Researcher: The target is a GreA/GreB family elongation factor from Pelagicoccus.

Its sequence is: MKQNPSIYLSKSDHEALSLLLRAIKHPQGTALKLKEEISRAIVLGDSQVPTDSVGLNSSVHLEDLDLNEVETYELTMPSRANPDFNRVSILAPLGVALLGVRAGEDFMWRTPGGLRRLRVVSVTRESKSSKVHGPYSLTQ

The starting minibinder is: SEEEEIQEVLEEQLEEIEEEGIVPDEVSPATLRIQLYITIRHLFKLKREIEEGKITKEQAFEKAYRYFMKYAPDSQLELMKRLFKKVIG

What is the site like?

Modeller: All structures and outcomes here are computed predictions, not laboratory measurements. The site combines nonpolar target residues, including P78, P83, L91, P93 and W109, with polar ones such as T30, D84 and R116. The binder meets them with three helices and two loops. Each mutant is compared with the parent, the best design so far.

Researcher: What about changing the binder's E to D at position 26 and F to V at position 68?

Modeller: E26 rests against target I24, while F68 has no consistent target contact. The mutant ranks better and becomes the parent. D26 stays against target I24 and V68 only grazes target A92, so the contacts don't explain the gain.

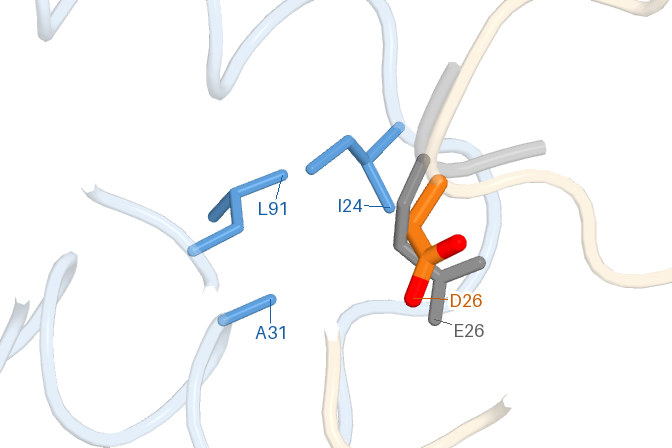
E to D at position 26 near target I24, with the old side chain gray, the new one orange and target residues blue. The close-ups each come from a single predicted structure, whose polar contacts are dashed; the text counts only contacts that most of the models share.

Researcher: And Y to H at position 67?

Modeller: Y67 lies against target P83. The change is predicted to improve binding and is kept. H67 holds the same contact, so the smaller ring may simply fit more comfortably.

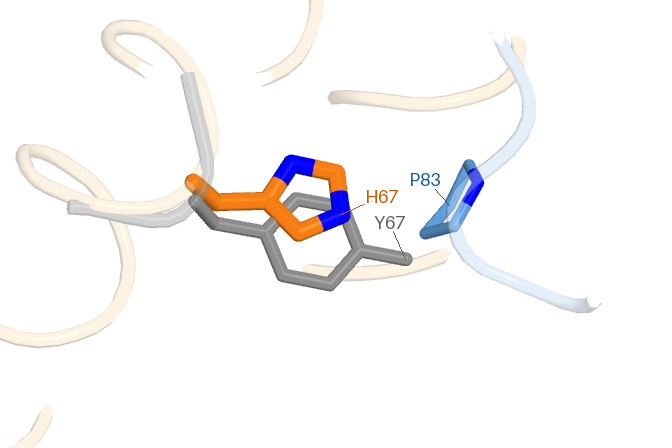
Y to H at position 67, with target P83.

Researcher: I to F at position 38, with R to I at position 66?

Modeller: I38 touches target P83, and R66 sits near target R116, another positive charge. Predicted affinity increases greatly, and both changes carry forward. F38 covers target N82 and P83, while I66 meets target W109 and T111. Broader packing and relief of charge repulsion are both plausible reasons.

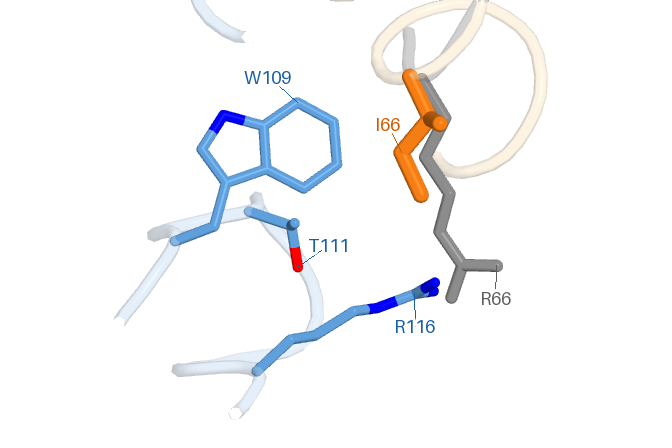
R to I at position 66, with target W109, T111 and R116.

Researcher: D to Y at position 26, with M to V at position 69?

Modeller: D26 contacts target I24. M69 nestles against target P93 and W109 and shares a backbone hydrogen bond with target L94. The pair is predicted to weaken binding, so the parent stays. Y26 hardly reaches I24, and V69 keeps methionine's partners but may fill the space less well.

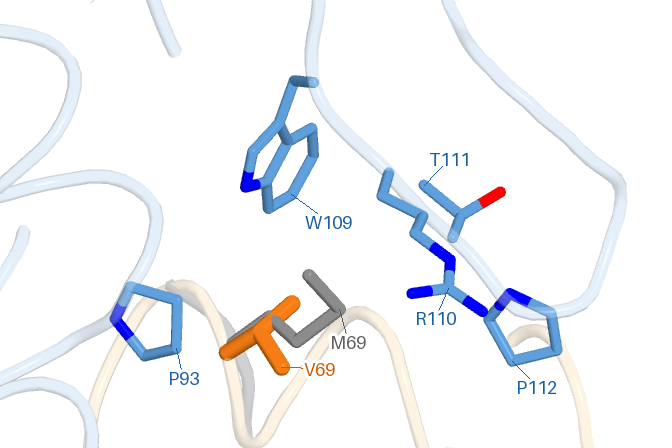
M to V at position 69, with target P93 and W109.

Researcher: How about A to L at position 72 and P to W at position 73?

Modeller: A72 skims target S89 and L91 to P93, and P73 leans on target L91. This mutant ranks far worse and is dropped. W73 adds contact with target P78, but binder Q35 loses its hydrogen bond to that residue's backbone. The extra bulk may displace the binder.

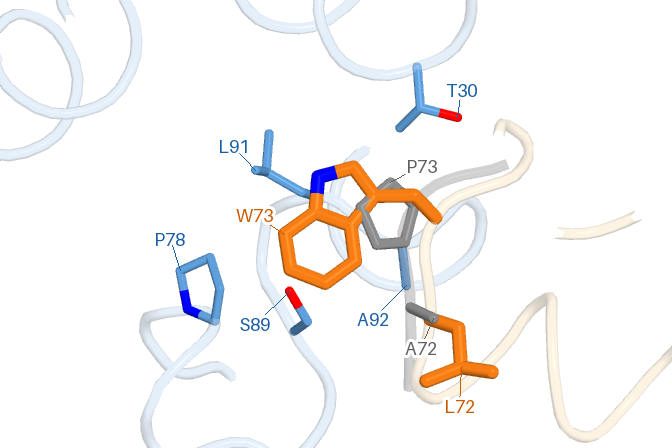
P to W at position 73 and A to L at position 72, with target P78, S89 and L91.

Researcher: F to Y at position 38, plus Y to K at position 71?

Modeller: Both old rings contact target N82 and P83, and Y71 also reaches target R87 and V88. Predicted affinity decreases sharply, and neither change is kept. Y38 adds a hydrogen bond to N82, but K71 retains only P83. A thin lysine probably cannot replace the ring's broad surface.

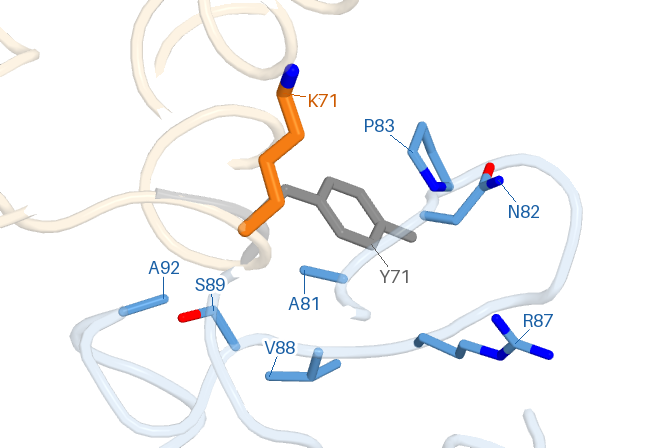
Y to K at position 71, with target N82, P83, R87 and V88.

Researcher: F to Q at position 38, with I to K at position 66?

Modeller: F38 covers target N82 and P83, and I66 covers target W109 and T111. The combination is predicted to impair binding and is set aside. Q38 loses N82, while K66 loses W109 and puts a positive charge near target R116. Reduced packing and repulsion may both contribute.

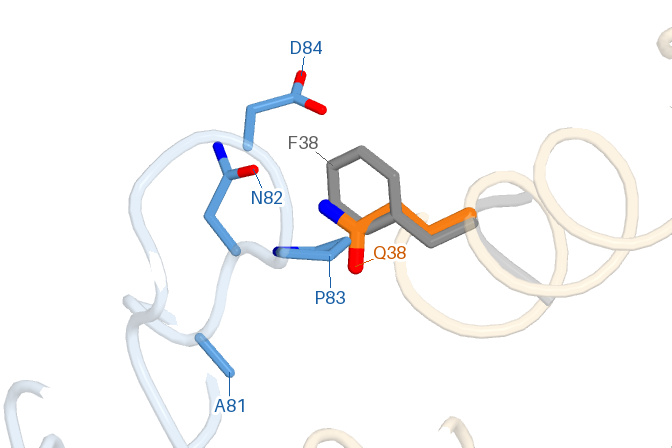
F to Q at position 38, with target N82 and P83.

Researcher: What of V to L at position 27 and Y to I at position 71?

Modeller: V27 brushes target P78 and L91, while Y71 spans target N82, P83, R87 and V88. The mutant ranks worse, leaving the parent in place. L27 settles against P78, but I71 holds only P83, again suggesting that the ring's breadth matters.

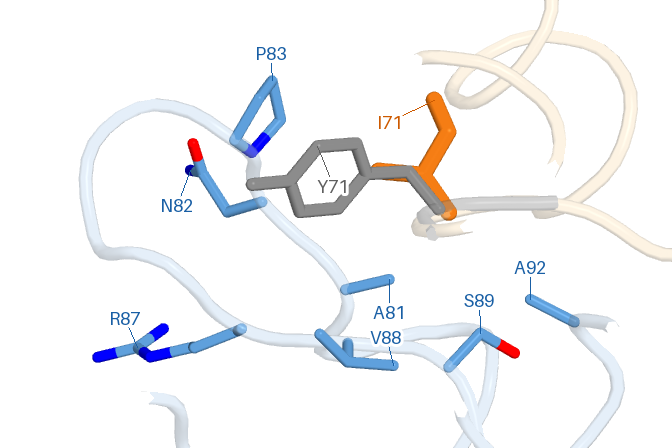
Y to I at position 71, with target N82, P83, R87 and V88.

Researcher: I to L at position 66 alone?

Modeller: I66 sits against target W109 and T111. The change is predicted to be neutral, so isoleucine stays. Leucine keeps both contacts, suggesting that either nonpolar shape serves.

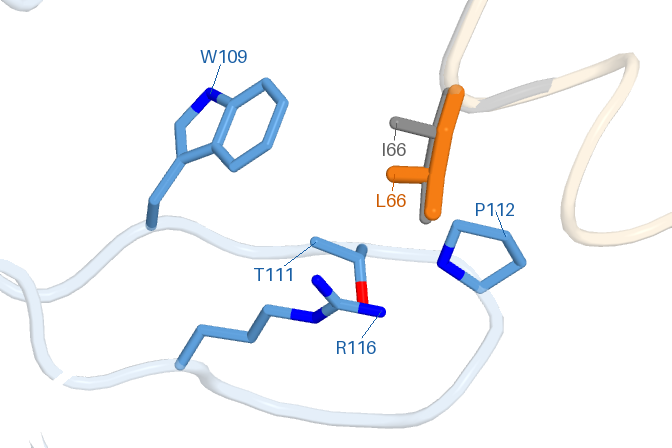
I to L at position 66, with target W109 and T111.

Researcher: F to Y at position 38, with E to F at position 62?

Modeller: F38 lies over target N82 and P83, and E62 forms a salt bridge with target R116. Predicted affinity is about unchanged, and the parent stands. Y38 adds a hydrogen bond to N82, while F62 trades the bridge for contact with target P112 and G113. Unless the effects cancel, tyrosine is tolerated at 38, which points to K71 in the earlier pairing.

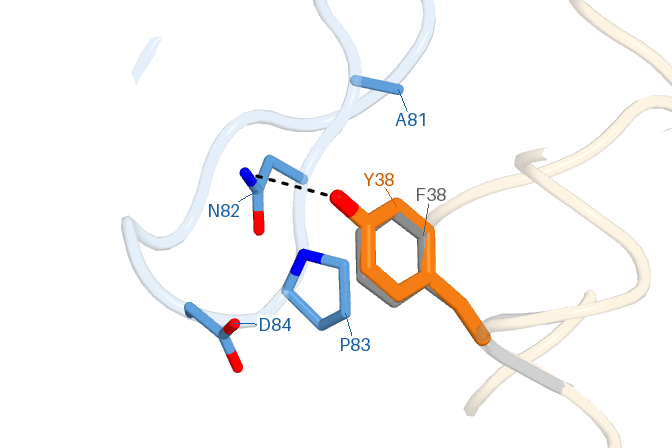
F to Y at position 38, with target N82 and P83.

Researcher: I to S at position 66, together with D to Q at position 74?

Modeller: I66 contacts target W109 and T111. D74 rests on target G29 and T30, hydrogen bonding to T30 through both side chain and backbone. The pair is predicted to be deleterious and is discarded. S66 has no lasting target contact, and Q74 still touches T30 but hydrogen bonds only through its backbone. Either loss could be responsible.

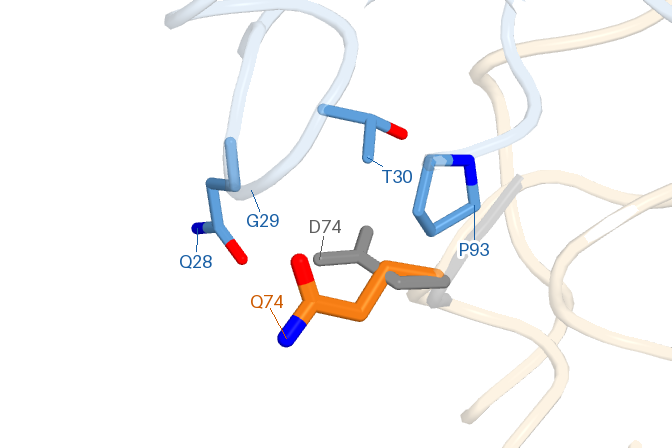
D to Q at position 74, with target G29 and T30.

Researcher: D to E at position 25 and Q to F at position 35?

Modeller: D25 lightly touches target A23 to H26, and Q35 hydrogen bonds to the backbone of target P78. Predicted affinity decreases, so the parent remains. E25 stays peripheral, while F35 makes no consistent contact. The lost hydrogen bond is the likelier cause.

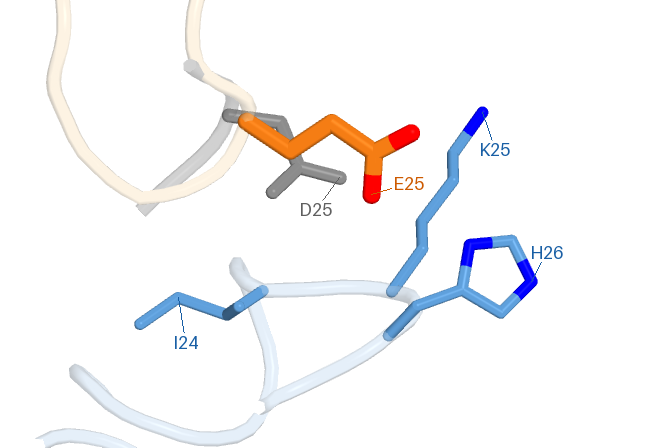
D to E at position 25, with target I24, K25 and H26.

Researcher: What if D to E at position 25 comes with P to Y at position 73?

Modeller: D25 skirts target A23 to H26, and P73 meets target L91. This is predicted to weaken binding greatly and is not kept. E25 remains marginal. Y73 adds target P78, but binder D74 loses contact with target G29. Replacing the compact, rigid proline may distort the loop.

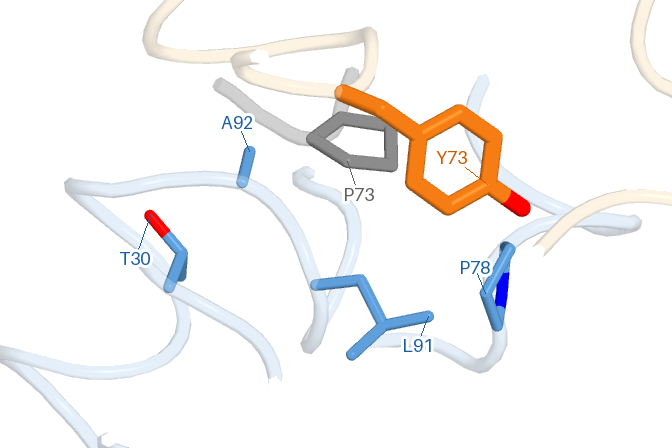
P to Y at position 73, with target T30, P78 and L91.

Researcher: P to L at position 73, plus D to S at position 74?

Modeller: P73 touches target L91, and D74 makes its hydrogen bonds with target T30. The mutant ranks far worse and is dropped. L73 still contacts L91, but S74 loses those bonds. Their loss and an altered loop shape could both matter.

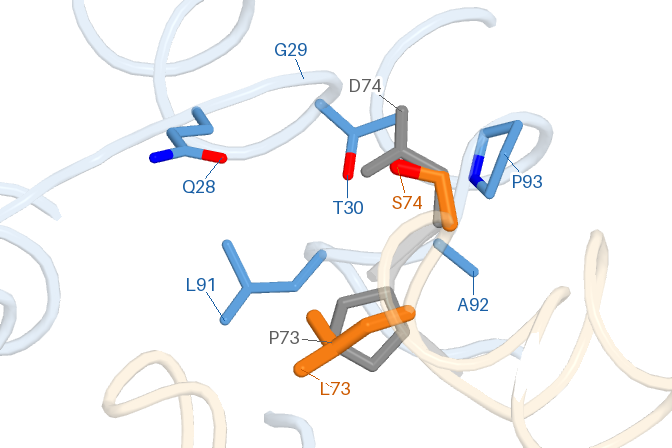
D to S at position 74 and P to L at position 73, with target G29, T30 and L91.

Researcher: D to E at position 25, with I to M at position 34?

Modeller: D25 grazes target A23 to H26, and I34 has no regular target partner. The mutant ranks about level with the parent, which stays. E25 only brushes target I24, and M34 reaches target S79, apparently adding little. This suggests that E25 is tolerated and its earlier partners account for those declines.

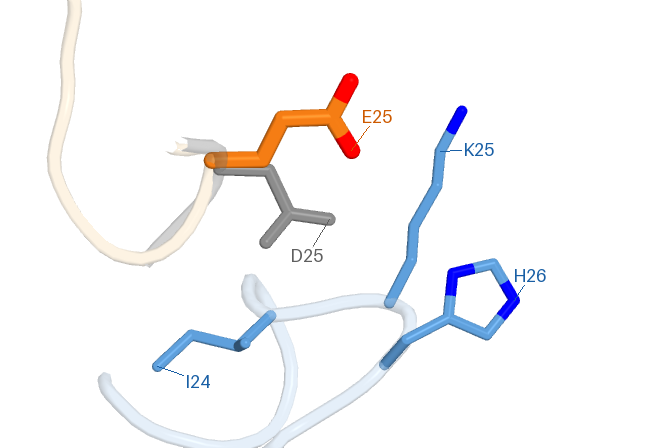
D to E at position 25, beside target I24, K25 and H26.

Researcher: H to Q at position 67 and A to I at position 72?

Modeller: H67 rests on target P83, and A72 skims target S89 and L91 to P93. Together the changes are predicted to impair binding, and neither is kept. Q67 scarcely reaches P83, I72 gains nothing, and binder I66 loses target W109 and T111. Bulk at 72 may shift the neighbouring helix.

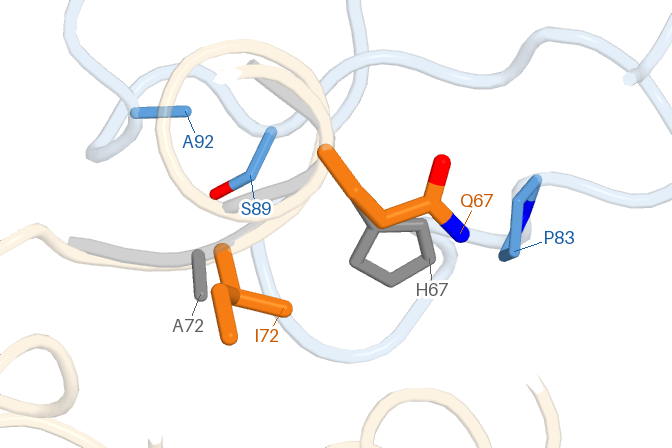
A to I at position 72 and H to Q at position 67, with target P83, S89 and A92.

Researcher: And T to K at position 31?

Modeller: T31 sits against target P78. The change is predicted to be strongly deleterious, so threonine stays. K31 contacts target S79 instead, while binder Q35, H67 and P73 lose their interactions with target P78, P83 and L91, respectively. The long, charged side chain probably fits poorly and unsettles the interface.

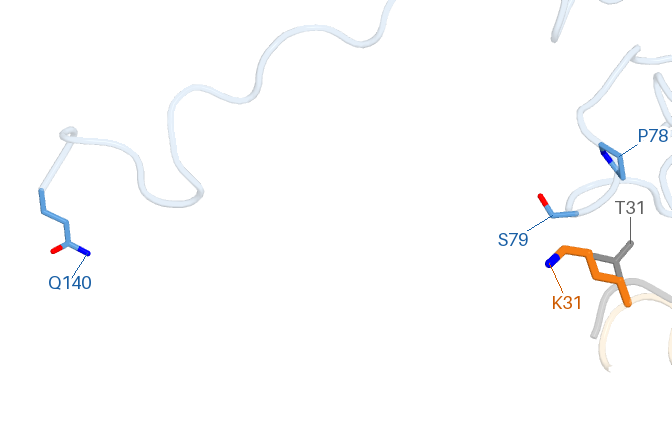
T to K at position 31, with target P78 and S79.

Researcher: Which design is best overall?

Modeller: The parent carrying D26, F38, I66, H67 and V68, which ranks far better than the start and has a confidently predicted interface.

Its sequence is: SEEEEIQEVLEEQLEEIEEEGIVPDDVSPATLRIQLYFTIRHLFKLKREIEEGKITKEQAFEKAYIHVMKYAPDSQLELMKRLFKKVIG

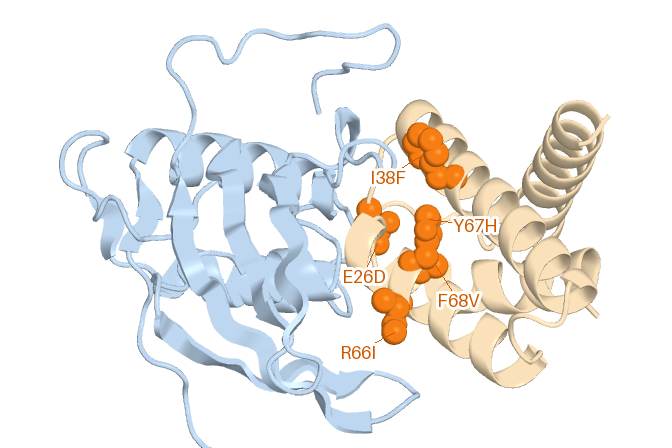
The whole final complex, target pale blue and binder pale orange, with side chains that differ from the start as orange spheres.

Researcher: So what does this target want from a binder?

Modeller: The predictions favor aromatic rings at binder positions 38 and 71 around target N82 and P83, with histidine over tyrosine at 67. At 66 they favor isoleucine or leucine against target W109 and T111, with binder M69 alongside. The modelled polar anchors are binder D74 to target T30, binder Q35 to the target P78 backbone, binder K70 to target Y73 and S89, and binder R41 to target D84, though no mutant changes those last two.

They also favor keeping the binder compact at T31, A72 and P73. Avoid bulk there, positive charge at 66, and loss of the ring at 71 or the hydrogen bonds at 35 and 74. Most of these preferences are inferred from paired changes, since only positions 31, 66 and 67 are changed alone.